User: The target is the LytTr DNA-binding region from Cyanophyceae.

Target sequence: MAHWIKINYERNEYLVDLDRLSAFACAPNGRITFWLPDSGTPIIINQQSNPDGYYKVLKYIQNLSDYSLTTSWFRIIYDRSEYIVNLNTVSSFCCSLGRLKFWLPDSSIPIILNKNSDPDNYQKLLDYIECQSGHTLSC

Starting nanobody: EVQLVESGGGVVQPGGSLRLSCVASRISSRSIFMAWYRQTPGNQRDWLATIAYEGNGVYADSVKGRFTVSRDNAKNTVYLQMNSLRPEDTALYYCRDFFGTYWGQGTLVTVSS

The predicted pose of the binder on its target:
């Protein structure tokens, strides 16, 4: 199902299907970034510059949080930001020495989970990978 | 998930003010986005306001200009200052990690003459 919103950004009007995005990065200063799927173009919104778009994105993310653990959307705190990632869009994972890594597909931003600093998400992601792929990573 | 405890509710006359508090029950990872909600009997919880770690508040139209969300990150506490209260603001008020799924018991606000 699609979830289209219209936003004005840098003098352009964008029509974006939020269901097709791979991730939202929610910074401590309140900015929210997402990347257009085909181009990788970052859209960086905040309350002051894009009040209606910002509200619509917050509501979308809130609805994701209200759904069960069976969704592919995964909340990870990384580099002081909250990342809300659609793991269905991630197609490769790498691990070594207790570090589990993947890349956001549209931006190529690396997300690295360390077993020692974030053991719960580290294990959740390993479990997800095993469930989806049928393979176990030996870090 | 950090468990949060709401407080500061009470009985107040129309036009009055209250300040609600939301404090972490354990010292753990800090929530980047925090939110306030309220609920009346038989209805779903309504979102009221959201605040980022270092950002300004974002408000629902129904409370914009009357309610102010703020946070004291050193105390792991989020506040909701409610001014110009109306009888329709009577509800059970909750705070939550905006990205989380856990609800506390809430704090009751009653606005009546």

All structures and binding effects here come from a prediction model, not from experiments. What does Phe33Tyr/Ala52Pro/Gly100Tyr do to the binder?

Reply: This design is predicted to bind better than the start. Tyr33 keeps phenylalanine's contact with target Cys26 and trades those with Gly30 and Leu58 for a hydrogen bond to the Ala27 backbone. Pro52 rests on target Gly30, which alanine only grazes. Tyr100 supplies a side chain where glycine has none, lying against target Arg75 and hydrogen-bonding to Glu82. Two salt bridges are lost elsewhere, but the three swaps carry forward together.

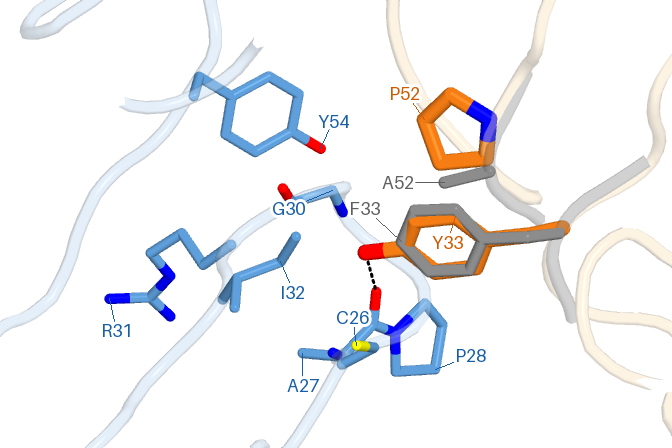
Phe33Tyr/Ala52Pro, with old side chains gray, new ones orange and target residues, including Cys26, Ala27 and Gly30, blue. Throughout, dashed lines are the polar contacts of just the one model drawn; the text follows the consensus of the predictions, so the two can differ.

User: What if Arg30Ser/Phe99Leu/Tyr100Asn is added?

Reply: Predicted affinity is lower, so these swaps are dropped. Phe99 lies against target Cys26, Ile61, Glu82 and Ile84, whereas leucine sits on Arg75, Ile76 and Ile77. Ser30 loses arginine's contact with target Ile77, and Asn100 finds no lasting partner. Removing two aromatic rings from CDR3 is a plausible cause.

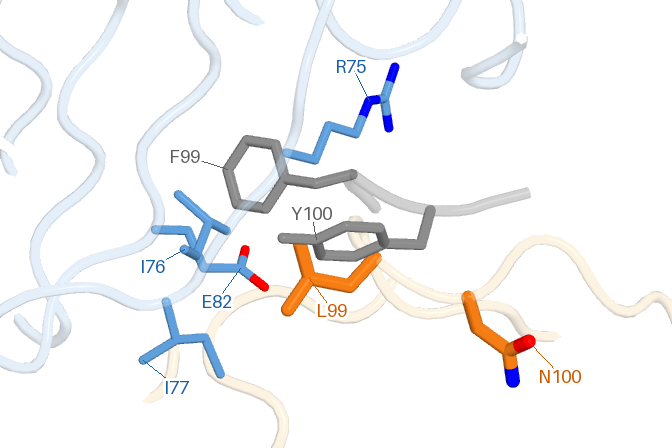
Phe99Leu/Tyr100Asn near target Arg75, Ile76, Ile77 and Glu82, with the old binder laid onto the new pose.

User: How does Pro52Thr/Phe99Tyr/Tyr100Arg compare with the best design so far?

Reply: It is predicted to bind far worse. The binder cannot be placed reliably, so any reason is an inference from the old contacts. Tyr99 would bring a hydroxyl into a largely nonpolar site, and Arg100 would put a positive charge beside target Arg75.

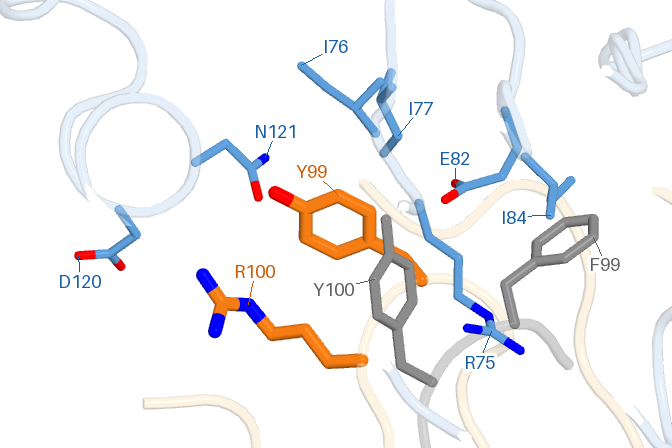
Phe99Tyr/Tyr100Arg laid onto the earlier pose, near target Arg75, Glu82 and Ile84.

User: And Arg30Lys/Phe99Leu/Thr101Pro?

Reply: This design has lower predicted affinity. Leu99 again settles on target Arg75, Ile76 and Ile77, and Lys30 only brushes Ile77. Pro101 touches target Asp66 but lacks threonine's hydrogen bond to it. Binder Tyr100, though unchanged, loses its hold on target Arg75 and Glu82, suggesting that its neighbours help position it.

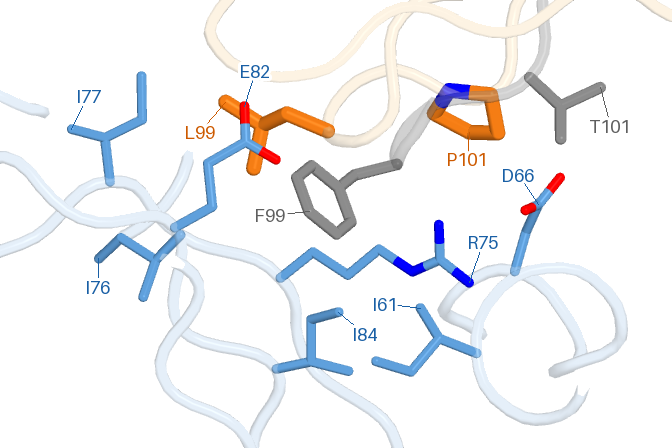
Phe99Leu/Thr101Pro beside target Ile61, Asp66, Arg75 and Ile77.

User: What happens with Tyr53Arg/Tyr59Ile/Phe98Asn?

Reply: Predicted affinity is higher, making this the best design so far. Asn98 exchanges phenylalanine's packing against target Leu58, Ile61 and Gln62 for a hydrogen bond to Gln62 and a backbone one to Arg75. Binder Trp47 and Thr50 now cover target Leu58, perhaps compensating for the missing ring. Arg53 keeps the backbone bond to target Pro28 without tyrosine's packing, and position 59 stays at the fringe. No single swap can be credited.

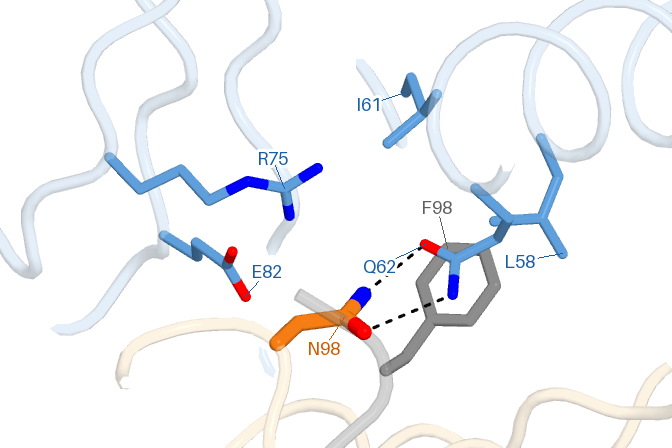
Phe98Asn among target Leu58, Ile61, Gln62 and Arg75.

User: Building on that, what about Ile32Asp/Glu54Asp/Arg96Tyr?

Reply: The design is predicted to bind much worse, and no dependable complex emerges. Ile32 normally nestles among target Pro28, Ile77, Ser81 and Glu82, where aspartate would replace a hydrophobic group with a charge that Glu82 may repel. Tyr96 also cannot form arginine's salt bridge to target Asp66.

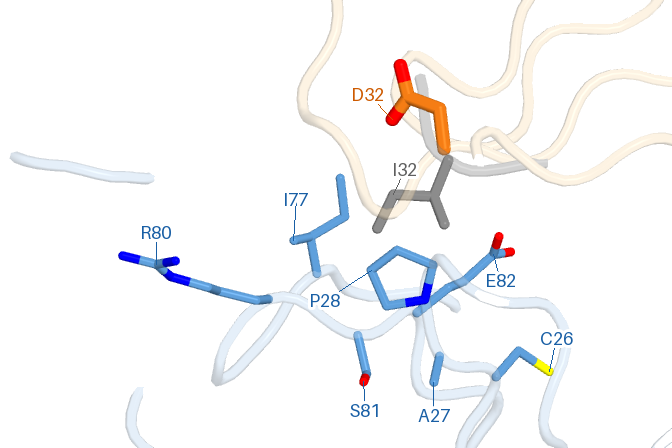
Ile32Asp laid onto the earlier pose, near target Pro28, Ile77, Ser81 and Glu82.

User: How does Tyr33Glu/Arg53Ser/Asn56Arg fare?

Reply: Predicted affinity is far lower, with the binder's placement uncertain. Glu33 removes the ring lying on target Cys26 and Ala27, along with the hydroxyl that can donate a hydrogen bond. That seems the likeliest cost, since binder position 53 bonds through its backbone and Asn56 hardly reaches the target, but the swaps are not separated.

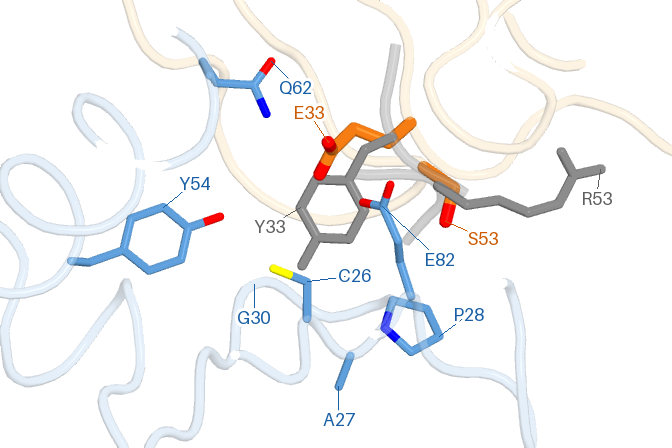
Tyr33Glu/Arg53Ser with target Cys26, Ala27 and Pro28.

User: What about Arg96Leu/Asn98Ser/Phe99Ile?

Reply: This one is predicted to bind far worse, and there is no trustworthy pose to inspect. Leu96 cannot pair its charge with target Asp66 as arginine does, having none. Ser98 may be too short to bond to target Gln62, and Ile99 removes a ring that, in the best design so far, rests on target Arg75, Ile76 and Ile77.

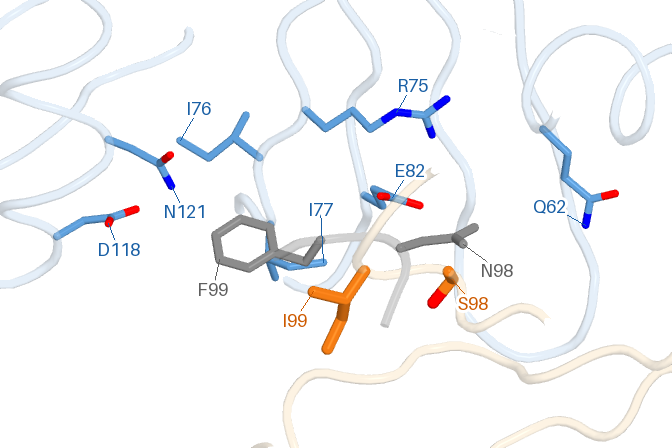
Asn98Ser/Phe99Ile with target Gln62, Arg75, Ile76 and Ile77.

User: What does Thr50Val/Gly55Ala/Asn98Phe give?

Reply: It is predicted to bind better, and all three swaps are kept. The restored Phe98 gives up asparagine's hydrogen bonds to cover target Leu58, Ile61 and Gln62, while binder Phe99 regains target Ile61 and its backbone bond to Arg75. Val50 loses threonine's hydrogen bond to target Gln62 but stays on Leu58. Ala55 meets target Asn29, which glycine only skims. Nonpolar packing appears to suit this target helix, at least in this combination.

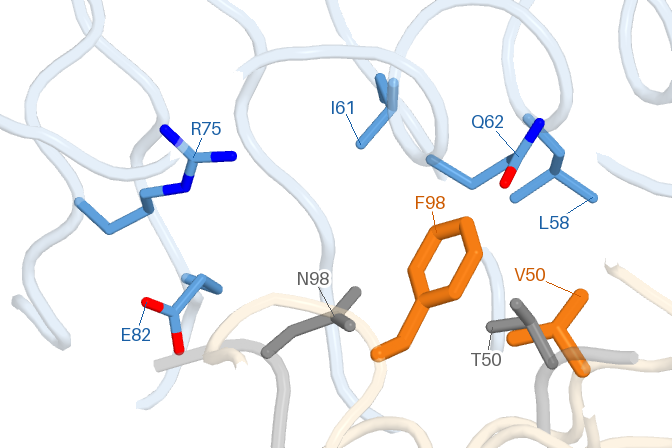
Thr50Val/Asn98Phe beside target Leu58, Ile61 and Gln62.

User: From there, what does Arg30Gln/Pro52Arg/Phe98Asn do?

Reply: Predicted affinity is much lower. Pro52's contact with target Gly30 gives way to glancing arginine contacts, the binder shifts, and its Tyr33 loses the bond to target Ala27. Asn98 hydrogen-bonds to target Gln62 but loses the ring's packing. Since Asn98 also appears in an improved design and position 30 remains marginal, the bulky Arg52 is the main suspect.

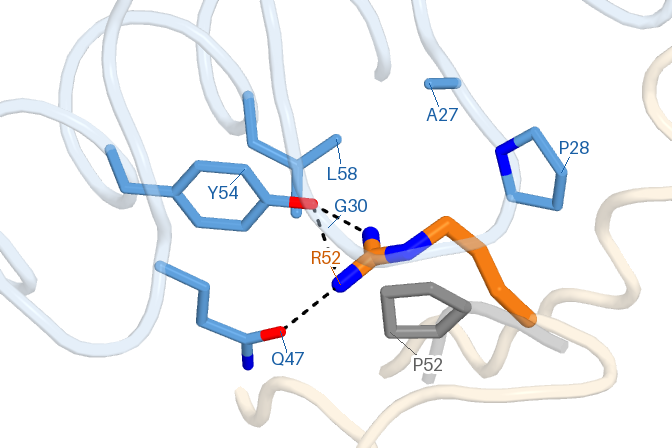
Pro52Arg near target Ala27, Pro28, Gly30 and Tyr54.

User: And Arg53Lys/Glu54Ile/Phe98Val?

Reply: The design is predicted to bind far worse. Val98 reaches only target Gln62, losing phenylalanine's contacts with Leu58 and Ile61. However, Lys53 gains packing and a backbone bond with target Pro28, and Ile54 keeps glutamate's contacts there while adding Asn29. The smaller residue at 98 may matter, but the contacts do not explain so large a drop.

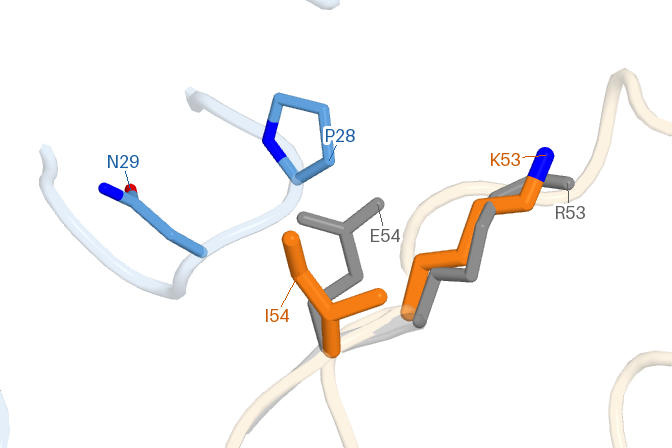
Arg53Lys/Glu54Ile beside target Pro28 and Asn29.

User: How about Ile32Phe/Ile59Trp/Tyr100Lys?

Reply: Predicted affinity is lower than for the best design so far. Lys100 makes no stable contact, so tyrosine's packing and hydrogen bond to target Glu82 are lost without a salt bridge replacing them. Phe32 keeps most of isoleucine's partners but trades target Glu82 for Arg80, and Trp59 remains peripheral. A looser hold around target Glu82 may be responsible.

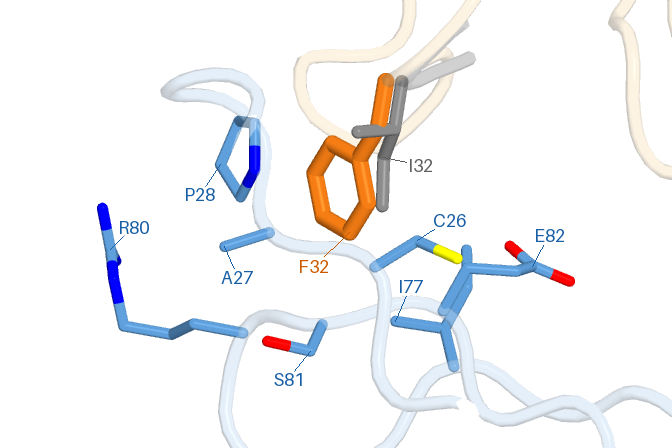
Ile32Phe among target Pro28, Ile77, Arg80, Ser81 and Glu82.

User: What comes of Tyr33Ile/Val58Gly/Tyr100Lys?

Reply: It is predicted to bind much worse. Ile33 still touches target Cys26 but loses both packing and the hydrogen bond at Ala27. Binder Gly58 gives up valine's contacts with target Tyr54, Tyr55 and Leu58. Lys100 replaces tyrosine's contacts with a positive charge near target Arg75, and binder Ile32 loses several partners. Any of these could contribute.

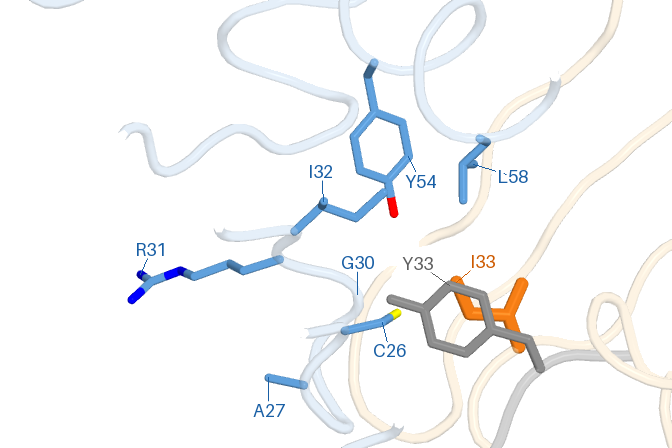
Tyr33Ile near target Cys26, Ala27 and Gly30.

User: What is the effect of Pro52Asp/Asn56Leu/Phe99Leu?

Reply: Predicted affinity is far lower, and the new contacts cannot be read with confidence. Asp52 would place a charge where proline meets target Gly30, while Leu99 removes the ring from target Cys26, Ile61 and Ile84. Binder Asn56 has no regular partner to lose, so the other two swaps are likelier causes.

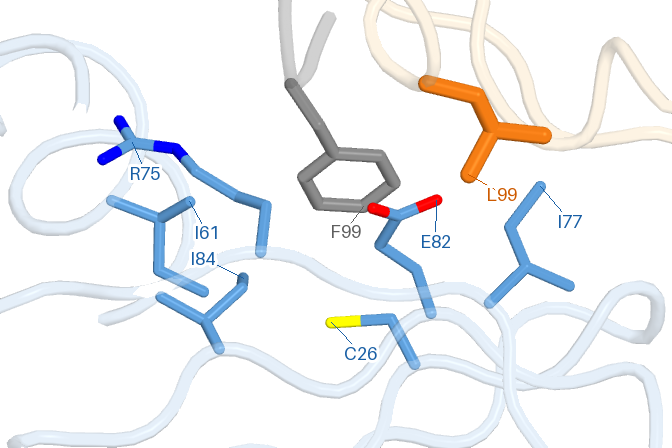
Phe99Leu laid onto the earlier pose, near target Cys26, Ile61, Glu82 and Ile84.

User: And Tyr33Ala/Ala55Met/Phe99Arg?

Reply: This design is predicted to bind far worse, with no reliable arrangement of the two proteins. Both rings that touch target Cys26 are gone, and Arg99 would carry a charge into mostly hydrophobic surroundings. Whether Met55 fits where alanine meets target Asn29 is unclear.

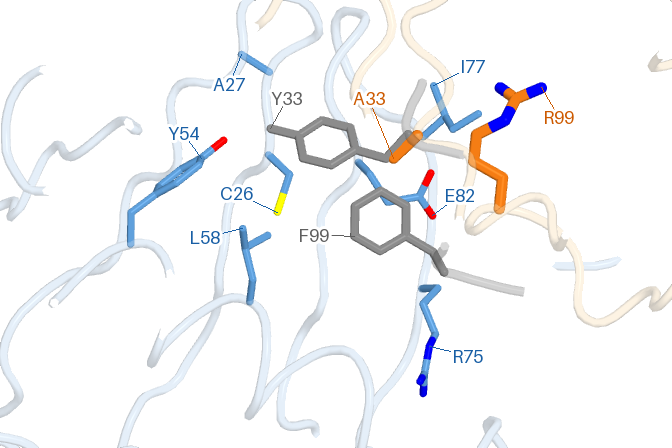
Tyr33Ala/Phe99Arg laid onto the earlier pose, near target Cys26, Ala27, Arg75 and Glu82.

User: Which design is best overall, and what does this target want from a binder?

Reply: The best carries Phe33Tyr/Thr50Val/Ala52Pro/Tyr53Arg/Gly55Ala/Tyr59Ile/Gly100Tyr, with position 98 back at phenylalanine. It is predicted to bind far better than the start, through a confidently modelled interface.

Its sequence: EVQLVESGGGVVQPGGSLRLSCVASRISSRSIYMAWYRQTPGNQRDWLAVIPREANGVIADSVKGRFTVSRDNAKNTVYLQMNSLRPEDTALYYCRDFFYTYWGQGTLVTVSS

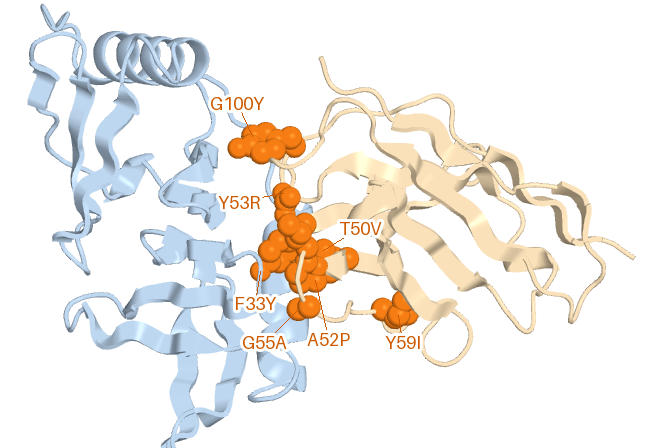
The whole final complex, with the target pale blue, the binder pale orange and side chains that differ from the start as orange spheres.

The predictions favor three aromatic residues in CDR3: Phe98 on the target helix at Leu58, Ile61 and Gln62, Phe99 against target Cys26, Ile61 and Ile84, and Tyr100 lying on target Arg75 while bonding to Glu82. In CDR1 they favor hydrophobic Ile32 and a Tyr33 that both packs and bonds to the target's Ala27 backbone.

In CDR2 they favor compact nonpolar side chains, with Val50 and Val58 on the target helix and Pro52 and Ala55 at target Gly30 and Asn29. Binder position 54 holds target Pro28 through a backbone bond, while framework Tyr37 and Trp47 add helix contacts.

Designs fare worse in the predictions when they replace binder Phe99, lose the tyrosine at 33 or 100, or put a charge at 32 or 52. Position 98 depends more on context, with asparagine tolerated in one combination. Because every swap comes with others, these preferences for single positions remain inferences.